Target, a polymerase nucleotidyl transferase domain-containing protein from Sphingobium: MVAEAEAINADATMIHTITLLAAFGSYLTDKEVLGDLDVAIQFKPRWTPENFDALKRQFAIDHPMPPSTRRDYFGRMFWPETKLRRRIKVGRGISLHDFSELEILGCPYRVVF

Starting antibody Fv: VH: QVQLVQSGAEVKKPGESVKVSCKASGYILISALLHWVRQAPGQGLEWMGWIRTIYGLPQYNEKFKGRVTITADKSTSTAYMELSSLRSEDTAVYYCARYNEYGNYWGQGTTVTVSS VL: DIQMTQSPSSLSASVGDRVTITCKASQNIDYFLAWYQQKPGKAPKLLISSGNKLQSGVPSRFSGSGSGTDFTLTISSLQPEDFATYFCQQLNDDGNTFGQGTKVEIK

Predicted starting complex, target first:
């Protein structure tokens, strides 16, 4: 997970930068066999409103959308984030959440990136 | 279930500003595009702009450039649209709407009346 | 800017009629078009996305067709609850635009 975050941040074809990963939930309270590992993610755009359309188009060339994603407005608008999230979920067993959820809830967490 | 609740009706004079709020139940602002759309009496729908709430970054319809400001406050799950230098032509119902993988939802609308 | 032109601006129809509404885009928008229904005093309701994808809970009498620049919304057998105004919206670029609307009235 951390190594993949470093790889994403070094990848010039990605249009977001991961700024934080944090473990939380039952990970902090349990010792062994858990369900999914709860991870909060924060990332920021490498784009501005002025160049977003161009960077989004180039991103879709570098990282083609599945057909079902391309047909859906939400799918097209969030494809760069979806691709990033898929890469950070190296295998099964990770449940990704936006870090803003933890800030609002005030629940305990452990920064891991 | 997600609901968008907008602030109440406003009566304004030409030259004033109005700020409409849109509060989300649940935390829809994390992964959503929040659109602002207005409708003058008896007229069609006019897209004003949107904000990617996770980044707090808006984009605007060029028609409103320089008069509209769209913001979001993730801590309160509330977005805002402020329209300045109001004219009588700005009399309309103002809607917020969100899109995600489950569809889109519209607020109840906020009536803004601009009269001398 | 991509402009959307709806036809007709209004129409009168009876319950049971087949109703056809069209939208024409000023540029190719692939199939990135949505159709909305709006009743007086209410917010618009999404009926169809991506030109022809019927939304959950929308009756099957509603259908959409077309791609590129020409799109059609069809109501196969008009019901009393379908008297409303209908809008198309292009979703091809960030600057979304709506058609001017088509009012469907009781004949």
């Amino acid at each position: 997970m951390v190594a993949e975050a470093e790889a994403i941040n070094a990848d010039a074809t990605m249009i977001h930068t991961i700024t934080l990963l944090a473990a939380f939930g039952s990970y902090l309270t349990d010792k062994e066999v858990l369900g999914d590992l709860d991870v909060a993610i924060q990332f920021k755009p490498r784009w501005t409103p002025e160049n977003f359309d161009a960077l989004k188009r180039q991103f879709a060339i570098d990282h083609p959308m599945p057909p079902s994603t391309r047909r859906d407005y939400f799918g097209r608008m969030f494809w760069p984030e979806t691709k990033l999230r898929r890469r950070i979920k190296v295998g099964r067993g990770i449940s990704l959440h936006d870090f803003s959820e933890l800030e609002i809830l005030g629940c305990p967490y452990r920064v891991v990136f | 279930q997600v609901q968008l609740v907008q602030s109440g009706a406003e009566v304004k004079k030409p030259g004033e500003s109005v700020k409409v709020s849109c509060k989300a139940s649940g935390y829809i602002l994390i992964s959503a595009l929040l659109h602002w759309v207005r409708q003058a009496p008896g007229q069609g729908l006019e897209w004003m702009g949107w904000i990617r709430t996770i980044y707090g970054l808006p984009q605007y319809n060029e028609k409103f450039k320089g008069r509209v400001t769209i913001t979001a406050d993730k801590s309160t799950s509330t977005a805002y649209m402020e329209l300045s230098s109001l004219r009588s032509e700005d009399t309309a119902v103002y809607y917020c709407a969100r899109y995600n993988e489950y569809g889109n939802y519209w607020g109840q609308g906020t009536t803004v009346t601009v009269s001398s | 800017d991509i402009q959307m032109t709806q036809s007709p601006s209004s129409l009168s129809a009876s319950v049971g009629d087949r109703v056809t509404i069209t939208c024409k885009a000023s540029q190719n928008i692939d199939y990135f078009l949505a159709w909305y229904q709006q009743k007086p005093g209410k917010a618009p309701k999404l009926l169809i996305s991506s030109g022809n994808k019927l939304q959950s809970g929308v009756p099957s009498r509603f259908s959409g067709s077309g791609s590129g620049t020409d799109f059609t919304l069809t109501i196969s057998s008009l019901q009393p609850e379908d008297f409303a105004t209908y809008f198309c919206q292009q979703l091809n670029d960030d600057g979304n635009t709506f058609g001017q609307g088509t009012k469907v009235e009781i004949k």

The site is largely helical. The target segment from Arg70 to Glu81 meets both antibody chains, while CDR-H2 reaches a patch around His16, Phe43, Pro45 and Trp47 and also touches Asp98. Binder residues are marked VH or VL, unmarked residues belong to the target, and numbering is sequential along each chain. All structures and binding outcomes here are predictions from modeled complexes, not measurements. Each mutant is compared with the reference, the best design up to that point.

## Mutant 1

Carrying VH Tyr27 to Lys and VH Ile54 to Tyr, the binder is predicted to bind better than the starting design. VH Lys27 gives up a contact with Ile104. In CDR-H2, VH Ile54 only rests against Asp98, whereas tyrosine also hydrogen bonds to it and reaches Phe43. A ring with a hydroxyl plausibly suits this mixed aromatic and acidic surface, though neither mutation is tested alone. Both enter the reference.

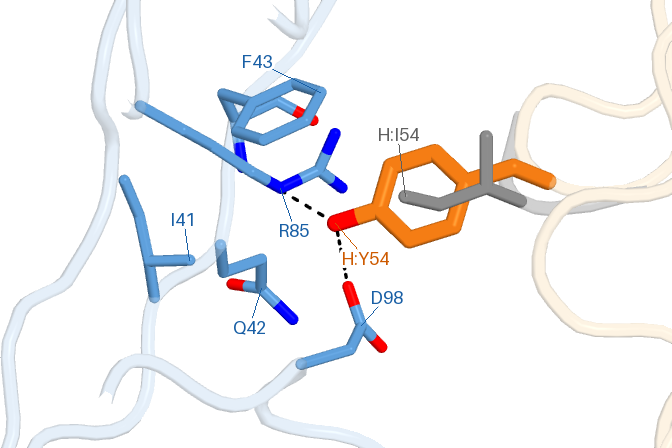
VH Ile54 to Tyr near Phe43 and Asp98, with the old side chain gray, the new one orange and target residues blue. These views use one predicted model apiece and draw its polar contacts as dashes; the discussion ignores those that don't recur across predictions.

## Mutant 2

VH Leu57 to Tyr with VL Tyr31 to Glu likely disfavors complex formation. VH Tyr57 keeps the leucine's contact with Trp47 but trades Pro49 for Pro45. In CDR-L1, VL Glu31 exchanges packing against Arg71 for a salt bridge to Arg70. The new charge pair apparently does not repay what the two mutations disturb, and the reference stands.

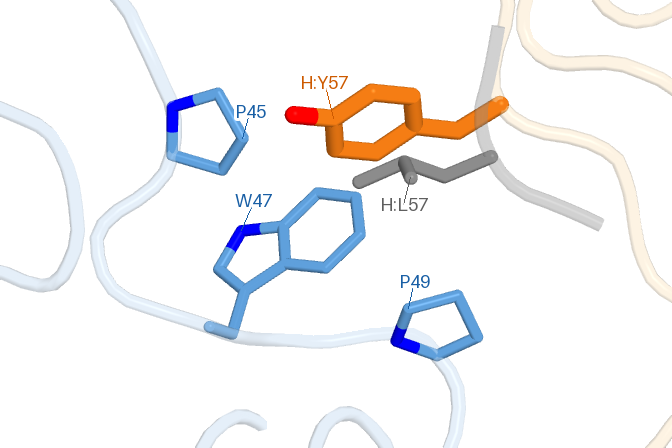
VH Leu57 to Tyr beside Pro45, Trp47 and Pro49.

## Mutant 3

For VH Leu33 to Val with VL Phe32 to Gln, the prediction against this target is strongly unfavorable. VH Leu33 in CDR-H1 spans Tyr73, Met77 and Phe78, and the shorter valine misses Tyr73. VL Gln32 retains Arg76 but loses Arg70. The VL Asp30 salt bridge to Arg70 and the VL Leu91 backbone hydrogen bond to Arg76 also disappear, suggesting a looser hold on the whole helical segment. Neither mutation is kept.

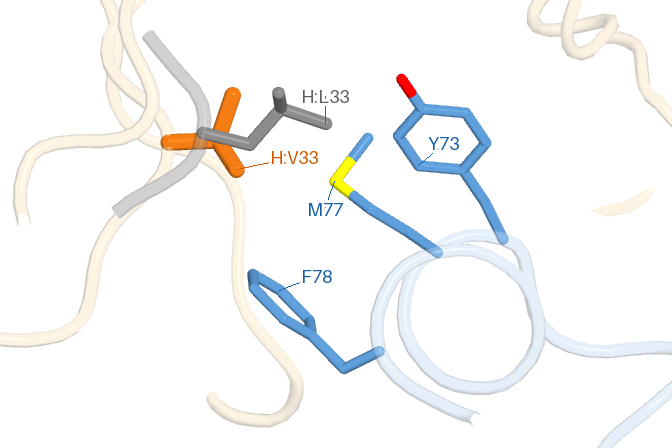
VH Leu33 to Val with Tyr73, Met77 and Phe78.

## Mutant 4

In the models, VH Tyr55 to Lys with VH Asn100 to Val appears to compromise binding severely. In the reference, VH Tyr55 lies against His16, Phe43, Pro45 and Trp47 and hydrogen bonds to His16 and Glu81, while VH Asn100 only grazes Phe74. The mutant cannot be placed reliably and is dropped. Loss of the tyrosine is the likelier cause, since lysine cannot reproduce a flat ring with a polar tip.

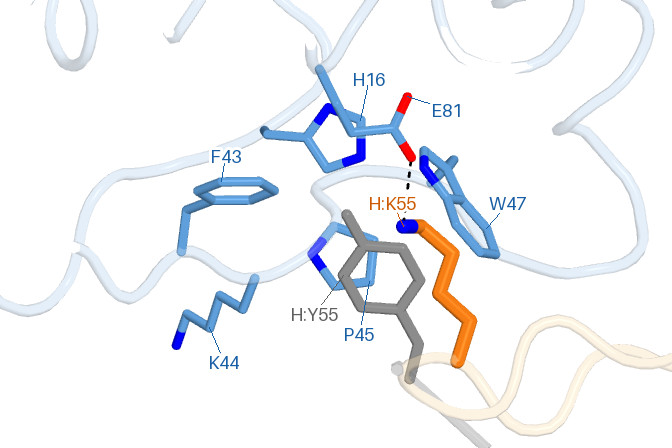
VH Tyr55 to Lys among His16, Phe43, Pro45, Trp47 and Glu81.

## Mutant 5

With VL Asp30 to Tyr and VL Asp94 to Pro, predicted binding is greatly impaired, so the reference stays. VL Pro94 rests on Asp53 and removes a close approach of negative charges. However, VL Tyr30 forfeits the Arg70 salt bridge without finding a stable partner, and VH Ile30 leaves Asp98. The lost bridge may outweigh the relief, or proline may distort CDR-L3.

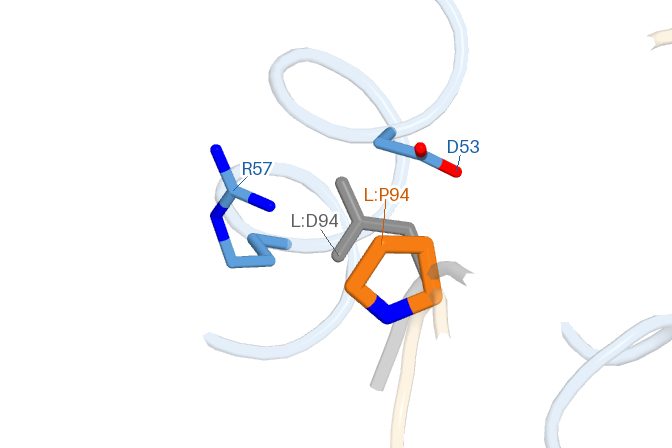
VL Asp94 to Pro near Asp53 and Arg57.

## Mutant 6

VH Ser31 to Thr with VH Tyr55 to Gly is expected to disfavor complex formation strongly. The first is a conservative change at a residue that merely brushes Phe74 and Phe78. The second removes the ring and hydroxyl that engage the His16 patch, probably the greater loss. No trustworthy binding arrangement emerges, and the pair is set aside.

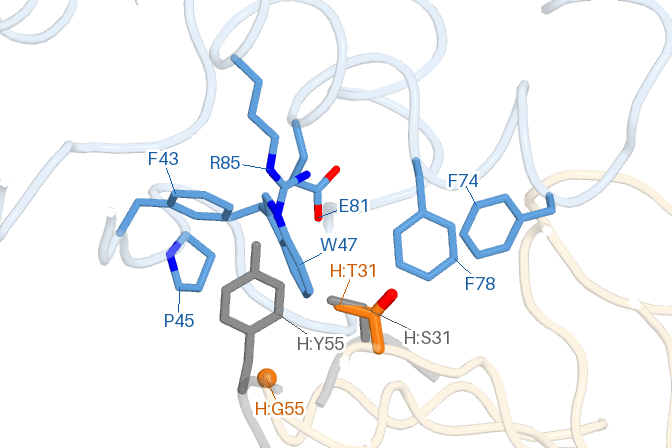
VH Tyr55 to Gly and VH Ser31 to Thr, overlaid on the reference pose, with Phe43, Trp47, Phe74, Phe78 and Glu81.

## Mutant 7

VH Arg52 to Asn with VL Leu91 to His is computed to be highly unfavorable. In the reference, VH Arg52 lies on Phe78 and forms a salt bridge with Glu81, while VL Leu91 contacts Tyr73 and bonds to Arg76 through its backbone. Asparagine lacks arginine's reach and charge, and histidine is more polar than leucine. Either could matter, but the mutant's placement is too uncertain to read new contacts. Both are discarded.

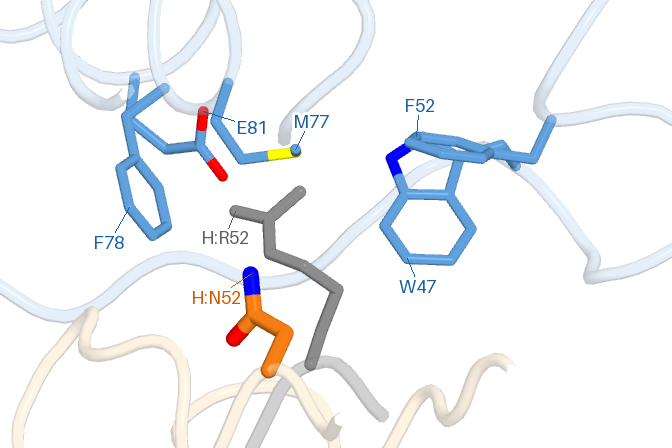
VH Arg52 to Asn with Trp47, Phe52, Met77, Phe78 and Glu81.

## Mutant 8

According to the modeling, VH Gln59 to Asn with VH Asn100 to Gly appears to boost binding. VH Asn59 simply sits against Pro49, giving up glutamine's hydrogen bonds to Asp53 and the Pro49 backbone. VH Gly100 hardly meets the target, but its CDR-H3 neighbors gain contacts: VH Arg98 with Phe74, VH Glu101 with Arg71 and VH Tyr102 with Asp72. Glycine may let the loop settle closer, although its effect is not isolated. This mutant becomes the reference.

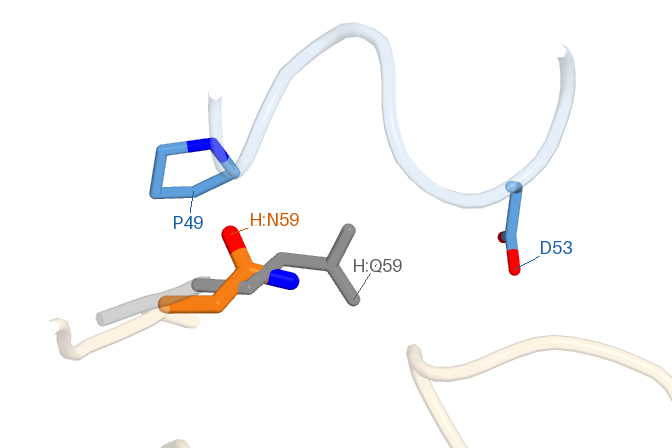
VH Gln59 to Asn beside Pro49 and Asp53.

## Mutant 9

Carrying VH Leu29 to Phe and VL Asp93 to Ala, the binder improves on the reference in predicted binding. Neither residue at VH 29 holds a lasting target contact. VL Ala93, like the aspartate, only skims Asp53 and Arg57, and VL Asp94 loses its packing against Asp53. The contacts do not explain the gain, though less negative charge near Asp53 could help. Both mutations are carried forward.

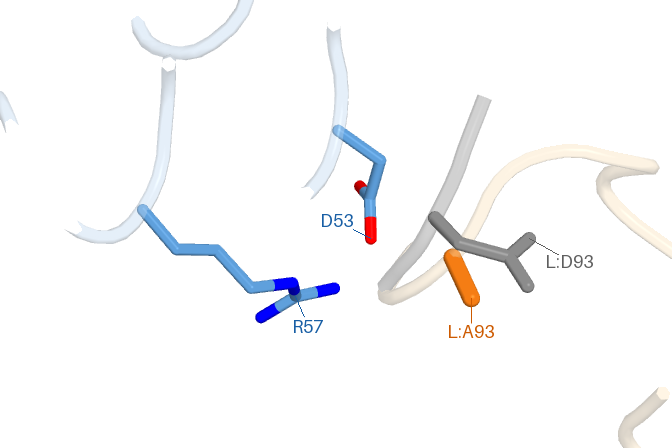
VL Asp93 to Ala near Asp53 and Arg57.

## Mutant 10

VH Arg52 to Met with VH Leu57 to Tyr likely disfavors complex formation by a wide margin. VH Met52 touches Phe52 and Phe78 but loses Trp47 and the Glu81 salt bridge. VH Tyr57 spreads from Trp47 onto Pro49 and Phe52, and surrounding contacts rearrange. Added packing seems a poor substitute for the charge pair, although the tyrosine may carry its own cost. The reference is retained.

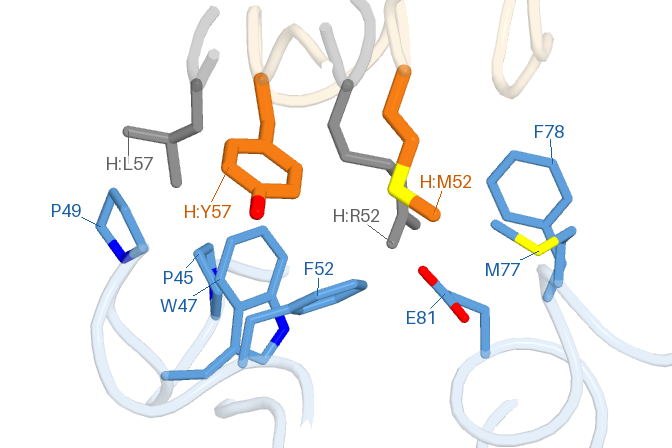
VH Arg52 to Met and VH Leu57 to Tyr with Trp47, Pro49, Phe52, Phe78 and Glu81.

## Mutant 11

For VH Gly100 to Asp with VL Asn96 to Phe, the modeled effect is very unfavorable. VL Phe96 still touches Tyr73 but cannot hydrogen bond to it as asparagine does. VH Asp100 gains Phe74, while CDR-H2 loses contacts with Trp47 and Pro49 and its hydrogen bond to Asp98. The missing bond to Tyr73 or a less flexible CDR-H3 could be responsible, and neither mutation is adopted.

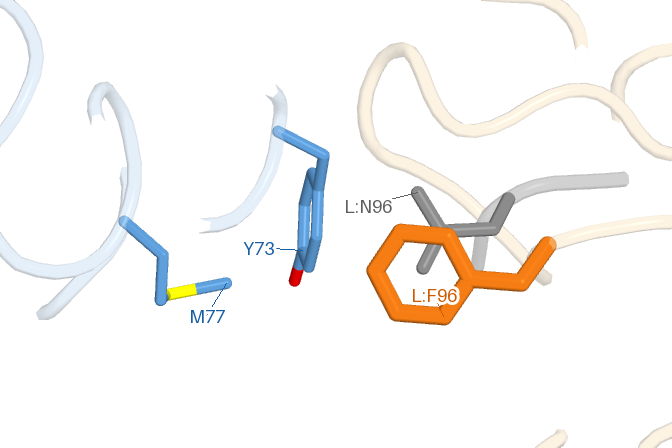
VL Asn96 to Phe beside Tyr73 and Met77.

## Mutant 12

By prediction, VH Leu57 to Tyr with VL Phe32 to Tyr compromises binding badly. VH Tyr57 adds Pro45 and Pro49 to its Trp47 contact, but VH Arg52 loses Trp47. VL Tyr32 keeps Arg70 and Arg76, yet neighboring VL Tyr31 loses its hydrogen bond to Arg70. Each larger side chain may unsettle a well-placed neighbor. The reference is unchanged.

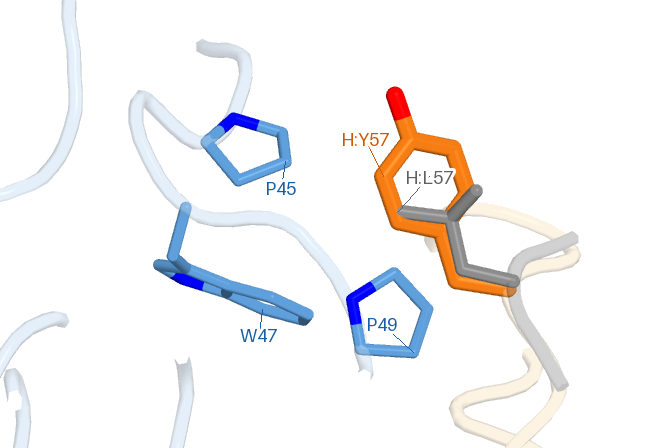
VH Leu57 to Tyr with Pro45, Trp47 and Pro49.

## Mutant 13

With VH Tyr102 to Arg and VL Tyr31 to Glu, predicted binding is about the same, and the reference stays. VH Arg102 largely withdraws from Asp72. VL Glu31 replaces a hydrogen bond to Arg70 and packing against Arg71 with an Arg70 salt bridge. Arg71 also parts from VH Glu101 and from the like-charged VL Lys53, so gains and losses may cancel. The result hints that VH Tyr57 is the costlier part of mutant 2.

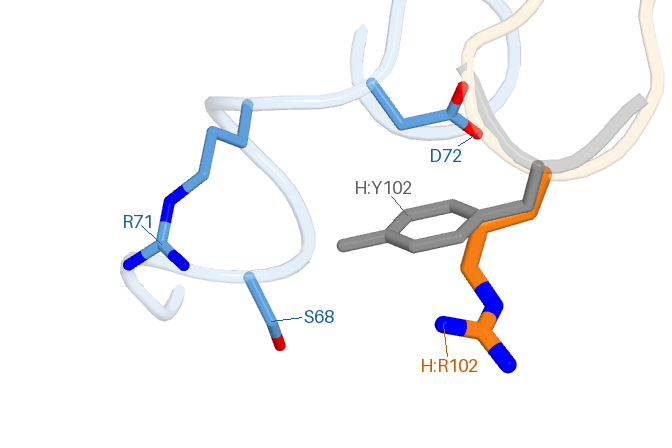
VH Tyr102 to Arg near Ser68, Arg71 and Asp72.

## Mutant 14

VH Leu33 to Met with VH Leu57 to His is expected to weigh heavily against complex formation. Like valine earlier, VH Met33 keeps Met77 and Phe78 but misses Tyr73, which suggests that leucine's shape matters beyond its length. VH His57 makes only glancing contact with Trp47, where leucine rests against it. Either loss could contribute, and the pair is dropped.

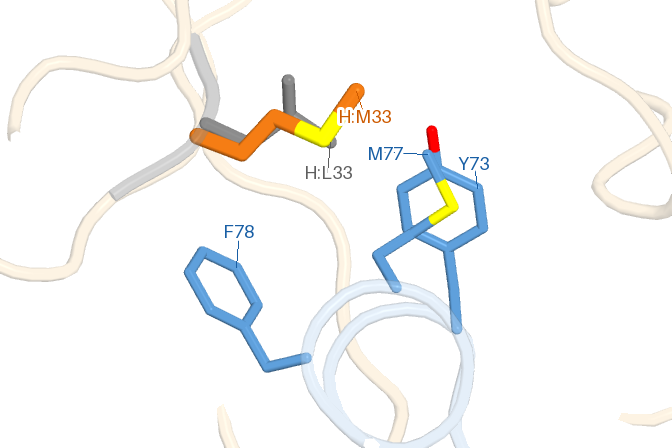
VH Leu33 to Met with Tyr73, Met77 and Phe78.

## Mutant 15

For VH Arg52 to Pro with VL Leu91 to Thr, the prediction is strongly unfavorable, with no dependable model of the complex. Proline cannot supply the Glu81 salt bridge and may bend CDR-H2, while threonine offers Tyr73 less nonpolar surface than leucine. As in mutant 7, these positions change together and their effects cannot be separated. Neither mutation is kept.

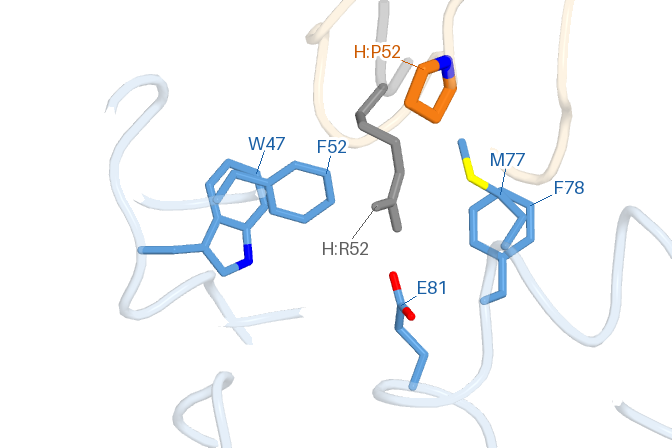
VH Arg52 to Pro among Trp47, Phe52, Met77, Phe78 and Glu81.

## Final design

Mutant 9 is the best overall and is predicted to bind far better than the start. It carries VH Tyr27 to Lys, VH Leu29 to Phe, VH Ile54 to Tyr, VH Gln59 to Asn, VH Asn100 to Gly and VL Asp93 to Ala.

Final sequence: VH: QVQLVQSGAEVKKPGESVKVSCKASGKIFISALLHWVRQAPGQGLEWMGWIRTYYGLPNYNEKFKGRVTITADKSTSTAYMELSSLRSEDTAVYYCARYGEYGNYWGQGTTVTVSS VL: DIQMTQSPSSLSASVGDRVTITCKASQNIDYFLAWYQQKPGKAPKLLISSGNKLQSGVPSRFSGSGSGTDFTLTISSLQPEDFATYFCQQLNADGNTFGQGTKVEIK

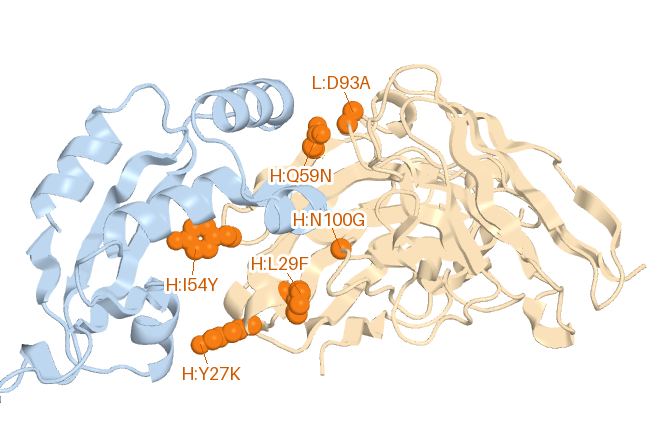
The final complex, with the target pale blue, the binder pale orange and side chains that differ from the start as orange spheres.

## What the target wants

The predictions favor a CDR-H2 that combines packing with specific polar bonds: VH Tyr55 in the His16 patch, VH Arg52 paired with Glu81, VH Tyr54 bonded to Asp98 and VH Leu57 against Trp47. Around Tyr73 they favor leucines at VH 33 and VL 91 and a hydrogen-bonding asparagine at VL 96. Arg70 is best met by an acid at VL 30 and by VL Phe32, which also covers Arg76. Smaller residues at VH 59, VH 100 and VL 93 accompany predicted gains, while VL 31 and VH 102 seem to tolerate change.

The models argue against removing the VH 55 ring, neutralizing VH 52 or VL 30, reshaping the side chains around Tyr73, placing a ring at VH 57 or adding polarity at VL 32. Because every mutation comes paired with another, these single-position preferences remain inferences.